The starting design was a 118-residue nanobody modelled against the PH domain of Dok-7 from Takifugu rubripes, where it lay across several strands and their adjoining loops.

Target sequence: SVVVEGYARLRDGKKWKTRWLVLRKPSPVADCLLLLVFKDKSDKVQGNKERLSATLEELCGLEVGPWYEGVAFTLAILCLTQTTLLGFDSKEALLAWDARLRYSLG

Starting nanobody: QWQLVESGGGLVQAGGSLRLSCTASGFTFSRRLMGWYRQTAGNEREWVAFIFPRGNTQYADSVKGRFTISRDNAKNTVYLQMNSLKPEDTAVYYCAAAELGFGARFHWGQGTPVTVSS

This is the structural model for those sequences.
Amino acid sequence: SVVVEGYARLRDGKKWKTRWLVLRKPSPVADCLLLLVFKDKSDKVQGNKERLSATLEELCGLEVGPWYEGVAFTLAILCLTQTTLLGFDSKEALLAWDARLRYSLG
Amino acid sequence: QWQLVESGGGLVQAGGSLRLSCTASGFTFSRRLMGWYRQTAGNEREWVAFIFPRGNTQYADSVKGRFTISRDNAKNTVYLQMNSLKPEDTAVYYCAAAELGFGARFHWGQGTPVTVSS
């Protein structure tokens, strides 16, 4: 079940990359997230293979971050041994994603 | 090469305090997530605290209110102030550093042992 999806910037290595991101839970009771990364919305809608998928396990927290590497509105998903950092063009988009994720994860 | 060197561990009585330090080199400290983890014998490494490049912090529930993480970007140093220590806090404490973002790896120090006697 999809928790949130849409265009966002993904921090991948040392670059920000704009992608259609899908964050979903594998089941309603899961305490992890699946991240699916598509080139664009068209690829997701047509059922094309994602460019990348990752399981975000052992979640430690969510952090609404200030500026990072040129992006003013960031959201960090912190796991025990990995991080995922999302960027947004507006505070409104950041807060909407943060709210959806916090609600779904409890 | 990223290097992290912890110090400040030792033996302390329950109820006491210790301050751990971790000095970093080989990377741009001010732009990295820093953290502390701990590990007891026979168990998986447990997250304790994170501090973001600009100072936001997060803590594990088991240490909230007792431990404080801080950083001094001018000295490339992250600290963990541990107050009201309990025997359950006995562990080897590890400094950690990471880039923020997908595919980033965590880097670890050698660890500094902390023993809290009852």

All structures and binding outcomes described here were computational predictions, and none was measured. Residues are numbered sequentially along each chain, without an antibody numbering scheme.

In the nanobody's CDR2 loop, F50 and F52 rested on target L78, while N56 and Q58 hydrogen-bonded to target E63. In CDR3, L100, G101 and F106 gathered around target T83, and F102 reached the strand carrying target R11. CDR1 supplied a salt bridge from R31 to target E69. The framework also took part, with Y37 against target L80 and W47 against target C60. Each round altered the best design so far, called the parent, and was judged against it.

Round 1 introduced F102→D in CDR3, and predicted affinity decreased. The phenylalanine had packed against target L35, L52 and A54 while its backbone paired with that of target R11. The variant could not be placed with confidence, but a short, charged side chain was probably a poor substitute for a ring among these nonpolar residues.

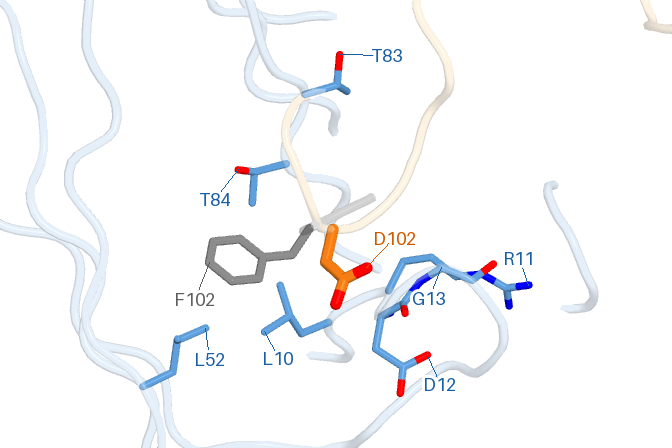
F102→D is shown with target R11, D12, L52 and T83, with the old side chain in gray, the new one in orange and target residues in blue. These views use one predicted model apiece and draw its polar contacts as dashes; only those that persist from model to model count as bonds in the text.

In round 2, the CDR2 substitution Q58→R was predicted to be neutral. Glutamine had hydrogen-bonded to target E63 and the backbone of target L62. Arginine formed a salt bridge with E63 instead, but came near the target's own positive R102, and binder L100 lost its packing on target L85. Gains and losses may have cancelled, and the parent was kept.

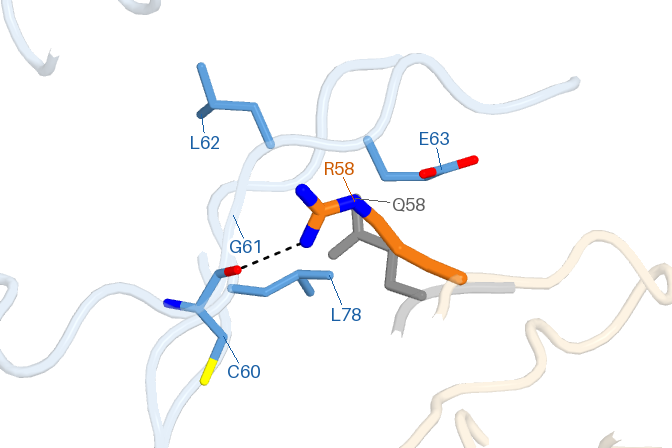
Q58→R is shown beside target L62, E63 and L78.

Round 3 combined R31→S in CDR1 with L100→I in CDR3, and predicted affinity was lower. Serine could not reproduce the salt bridge to target E69, and isoleucine, which branches closer to the backbone, may have fitted less well where leucine had met target Y68, T83 and L85. No reliable pose emerged, and the two effects could not be separated.

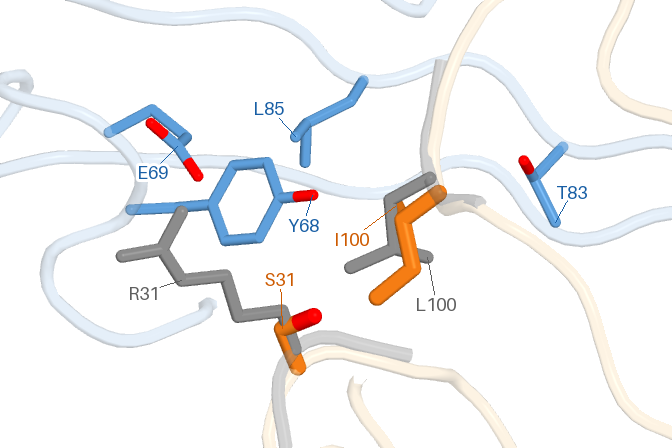
R31→S and L100→I appear with target Y68, E69, T83 and L85.

The CDR3 pair A104→L and F106→G, tried in round 4, was predicted to be deleterious. A104 had only grazed target T83, whereas F106 had covered target T81, Q82 and T83. Glycine removes the ring and loosens the backbone, a plausible cost, although the variant's placement was uncertain and the larger leucine could also have contributed.

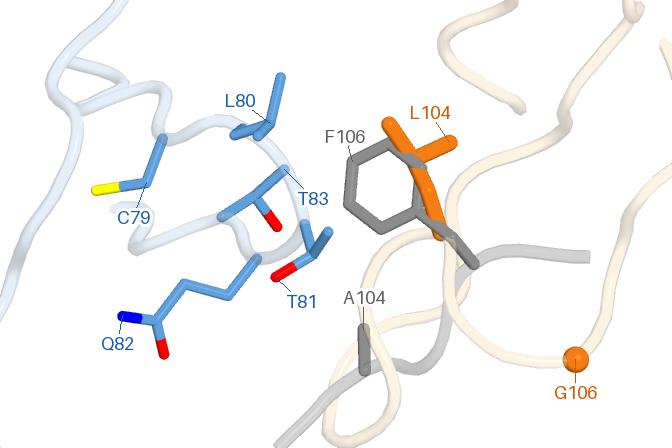
A104→L and F106→G are laid onto the parent's pose near target T81, Q82 and T83.

Round 5 made the substitution F102→S, which lowered predicted affinity. Serine was too small and polar to replace the ring against target L35, L52 and A54, and the model gave no dependable pose. Because an uncharged residue had now fared as aspartate did, lost nonpolar packing seemed a better explanation than charge alone.

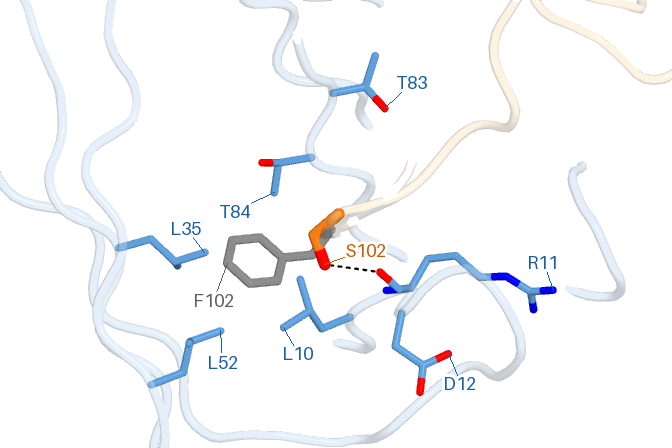
F102→S is shown among target R11, L35 and L52.

In round 6, F50→A and N56→Y were made together in CDR2, and predicted affinity decreased. Alanine removed the ring that had lain on target L78, while tyrosine put a bulky group where asparagine had hydrogen-bonded to target E63. Either change could have been responsible, and the new contacts could not be assigned reliably.

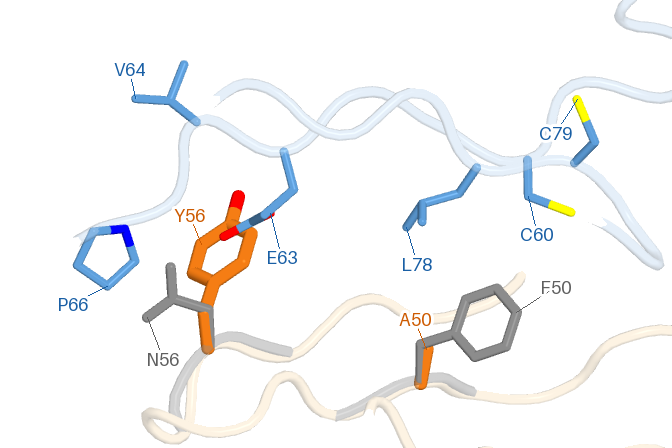
F50→A and N56→Y are superimposed on the parent's pose beside target C60, E63, P66 and L78.

With L33→Y in CDR1, round 7 gave lower predicted affinity. Leucine had made only glancing contact with target L78 and T83. Light contact need not mean spare room, and the rigid tyrosine ring may have crowded its neighbours, though no trustworthy pose was available to confirm this.

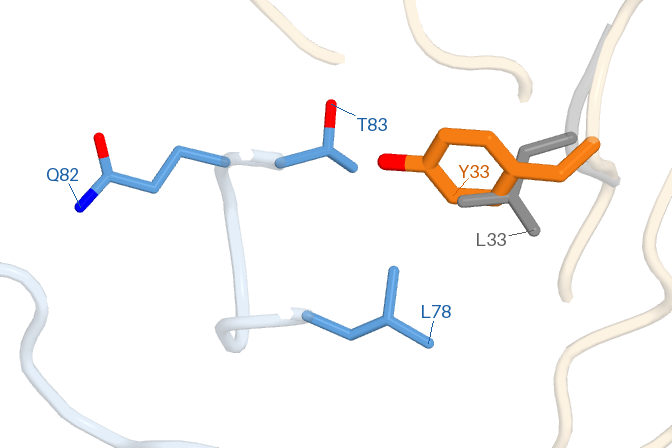
L33→Y is laid onto the parent's pose near target L78, Q82 and T83.

Round 8 tested F52→N in CDR2, a substitution predicted to be deleterious. The ring had spanned target E63, A76 and L78. The variant's binding geometry remained unresolved, but a small amide would be expected to cover the nonpolar alanine and leucine less effectively.

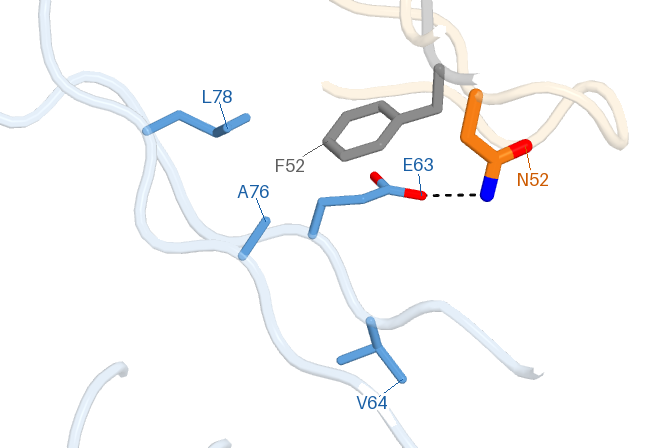
F52→N appears with target E63, V64, A76 and L78.

In round 9, F106→R decreased predicted affinity. No convincing pose was found for the variant. Although target T81, Q82 and T83 are polar, the parent had used them as a packing surface, and a flat ring apparently suited their carbon atoms better than a flexible, charged chain.

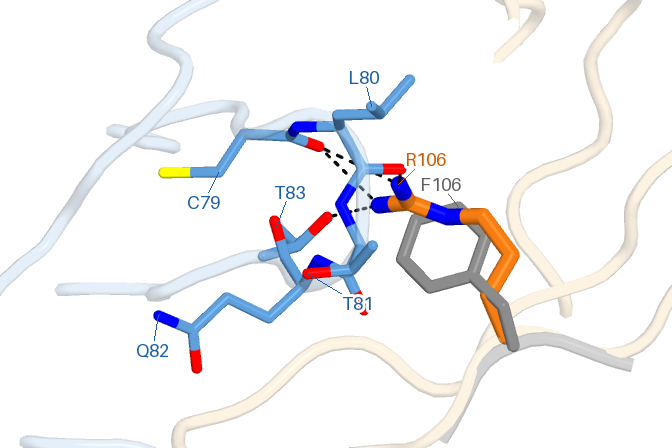
F106→R is shown against the target segment from C79 to T83.

Round 10 introduced T57→Q in CDR2 and left predicted affinity essentially unchanged. Threonine had brushed target E63, and glutamine made no lasting contact. Nearby contacts shifted, with binder W47 replacing Y37 in packing on target L80 and binder F52 leaving target A76. Position 57 appeared peripheral, and the starting design remained the parent.

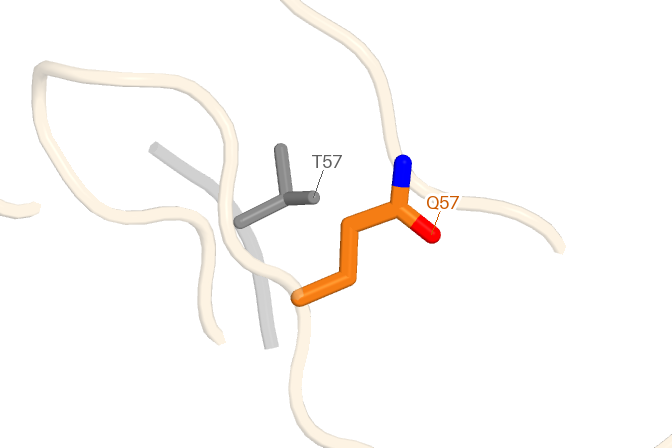
T57→Q is shown with no target residue close enough to be drawn.

Round 11 introduced A98→T in CDR3, and predicted affinity increased. Alanine had made no persistent target contact, and threonine only just reached target T83, while the backbone hydrogen bond from binder E99 to T83 disappeared. These contacts did not explain the gain, though the branched side chain may have supported the base of the loop. This variant became the parent.

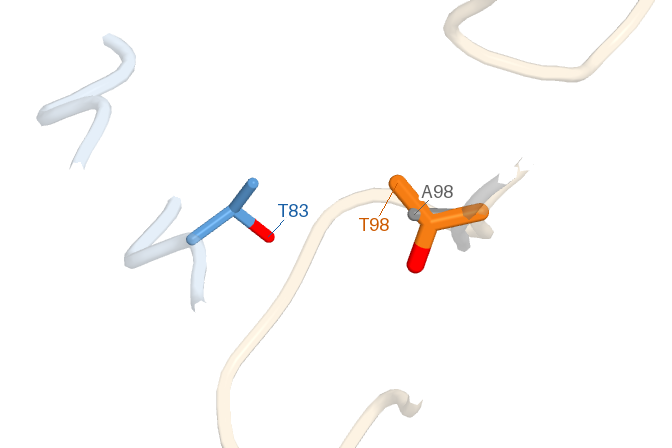
A98→T is shown next to target T83.

In round 12, Q58→Y was predicted to be deleterious. In this parent, glutamine hydrogen-bonded to the backbone of target L62. Tyrosine kept that bond, added another to target E63 and packed against target G61 and E63. The richer contacts did not account for the outcome; accommodating the ring may have carried a cost that they did not reveal.

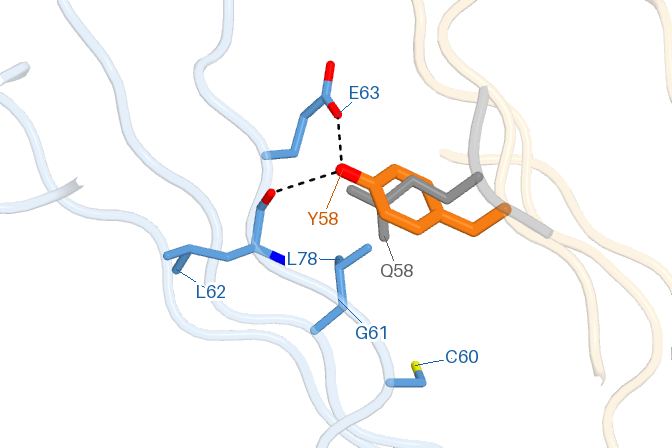
Q58→Y appears beside target G61, L62 and E63.

The CDR1 substitution R32→Y followed in round 13, and predicted affinity was much higher. Neither side chain touched the target consistently, so direct contacts offered no explanation. Tyrosine might have stabilized the binder's loops, or the removal of a positive charge might have helped. The substitution was carried forward alongside T98.

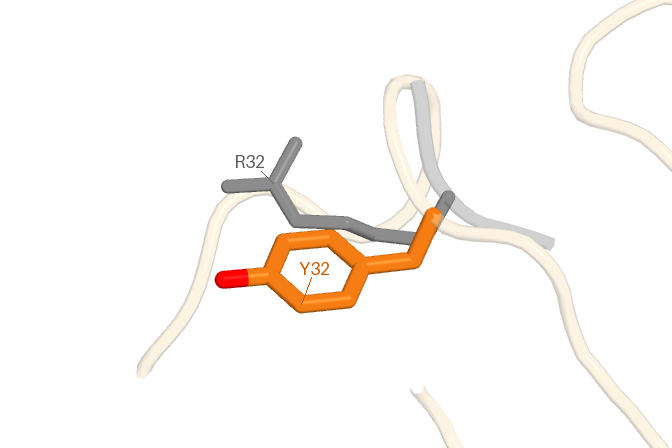
R32→Y is shown without target residues, none being near enough to draw.

Round 14 tested R54→F in CDR2, and predicted affinity decreased sharply. Arginine had packed against target P66 and W67, and phenylalanine retained both while adding target Y68. The contacts alone therefore left the loss unexplained. Arginine's flexibility or charge may have suited this loop, which also carries the acidic target E69.

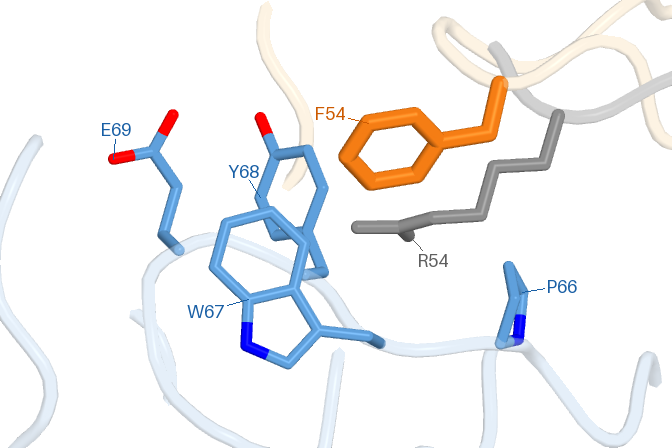
R54→F is shown along target P66, W67, Y68 and E69.

In round 15, E99→P in CDR3 was predicted to be strongly deleterious. Glutamate had lightly touched target K14, Y68 and T83, and proline held none of these contacts. In addition, binder L100 lost its packing on target L85, and binder F102 lost a backbone hydrogen bond with target G13. Proline restricts the backbone and probably distorted the loop that presented these residues.

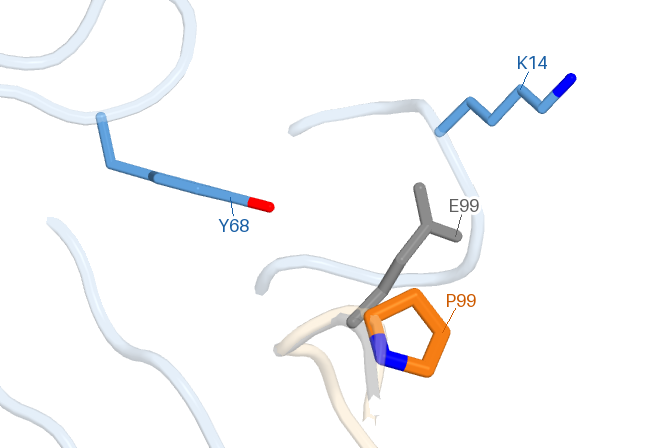
E99→P appears with target K14 and Y68.

Round 16 paired P53→N in CDR2 with F106→G, giving much lower predicted affinity. Proline had only skimmed target Y68 but may have shaped its own loop, while F106 had again covered target T81 to T83. The variant could not be positioned reliably. The outcome agreed with the earlier replacements of F106, although the share due to each substitution was unknown.

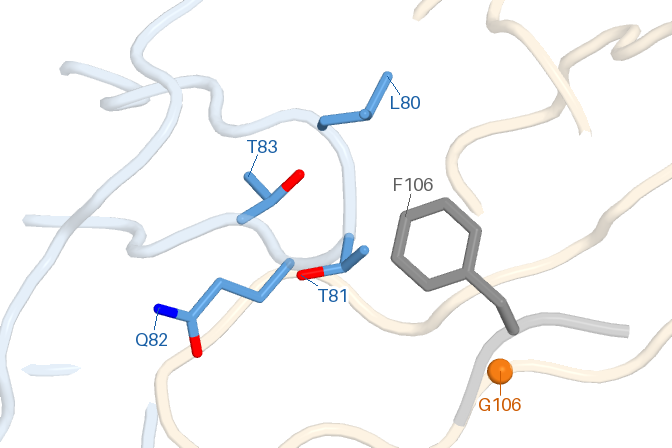
F106→G is shown beside target L80, T81, Q82 and T83.

Round 17 paired R31→I with Q58→L, giving higher predicted affinity. In this parent, R31 no longer formed its original salt bridge and lay near the positively charged target K14. Isoleucine removed that like-charge pairing, and its backbone hydrogen-bonded to target Y68. At position 58, leucine exchanged hydrogen bonds to target L62 and E63 for packing against target E63 and L78. Relief of repulsion, added nonpolar contact or both could have helped, and the two substitutions entered the parent together.

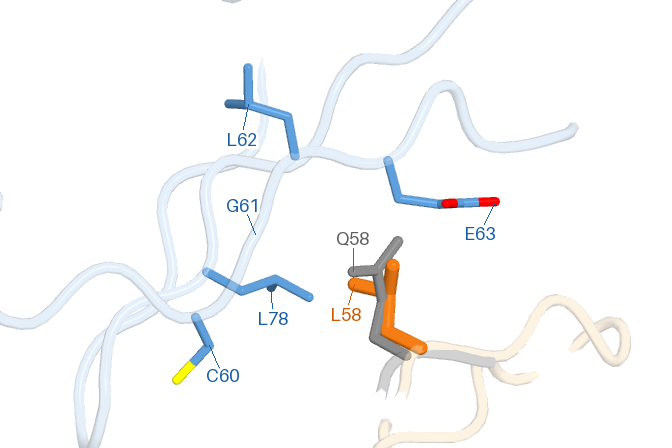
Q58→L is shown with target L62, E63 and L78.

In round 18, L33→F greatly decreased predicted affinity. Where leucine had merely grazed target L78 and T83, phenylalanine packed against L78. However, binder E99 lost a salt bridge to target K14, and the backbone of binder L100 lost a hydrogen bond to target Y68. Together with the tyrosine result, this suggested that an aromatic ring at position 33 crowded CDR3.

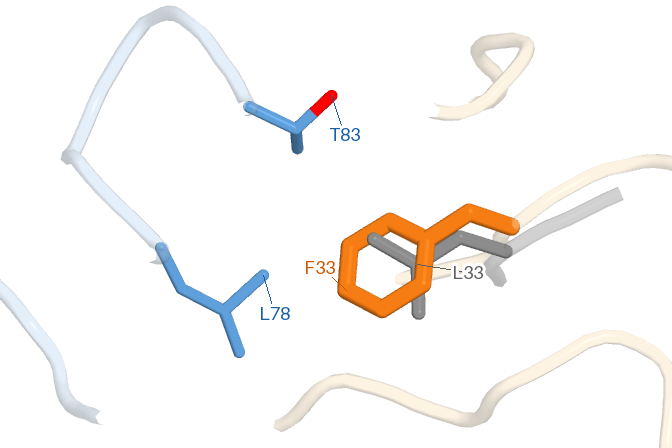
L33→F appears next to target L78 and T83.

Round 19 made A104→S in CDR3, which was predicted to be neutral. Neither residue engaged the target steadily. Binder E99 gained packing on target K14 while binder L100 lost its backbone bond to target Y68, changes that may have offset each other. The parent was retained.

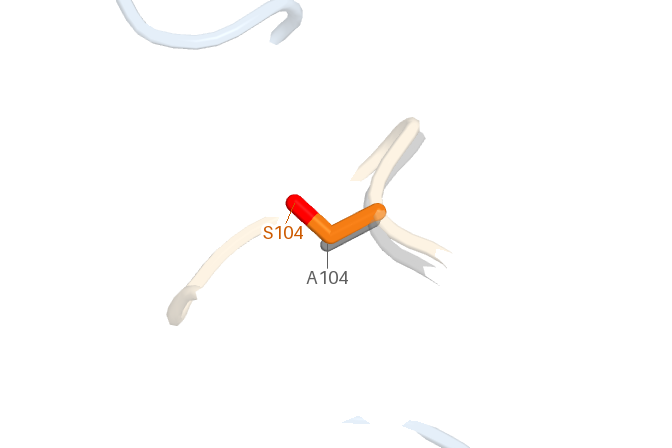
A104→S is shown with no target residue within drawing distance.

The best design overall was the one from round 17, carrying R31→I, R32→Y, Q58→L and A98→T. Its predicted affinity was much higher than that of the starting nanobody, and its interface was modelled with confidence.

Final nanobody: QWQLVESGGGLVQAGGSLRLSCTASGFTFSIYLMGWYRQTAGNEREWVAFIFPRGNTLYADSVKGRFTISRDNAKNTVYLQMNSLKPEDTAVYYCAATELGFGARFHWGQGTPVTVSS

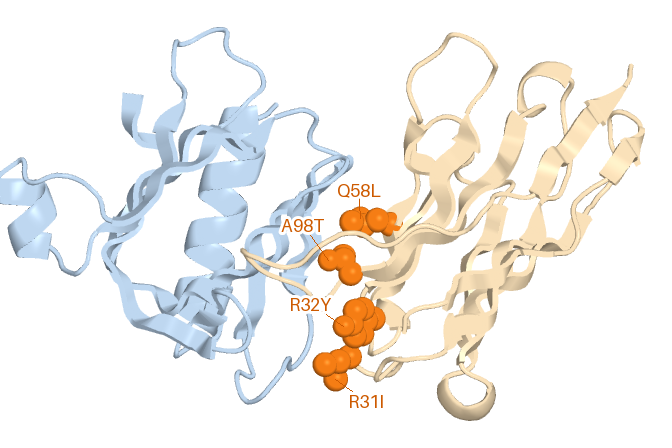
The final complex is shown with the target in pale blue, the binder in pale orange and the side chains of binder I31, Y32, L58 and T98 as orange spheres.

Against this target, the predictions favored a binder that combined aromatic packing with backbone hydrogen bonds. Single substitutions supported phenylalanine at binder position 52 over target A76 and L78, at 102 against target L52 and A54, and at 106 along target T81 to T83. Binder F50 and L100 supplied further nonpolar packing, and N56 a polar partner for target E63, though these were changed only in pairs. Framework Y37 and W47 contacted target L80 and C60 but were never varied.

Around this core, the predictions favored arginine at binder position 54, leucine at 33, tyrosine at 32, threonine at 98, and the combination of isoleucine at 31 with leucine at 58. They disfavored polar or charged replacements for the key phenylalanines, proline at 99, and the aromatic rings tried at 33, 54 and 58. Added contacts were an unreliable guide, since rings that touched more of the target lowered predicted affinity, whereas the largest predicted gain came at a position with no steady hold on it.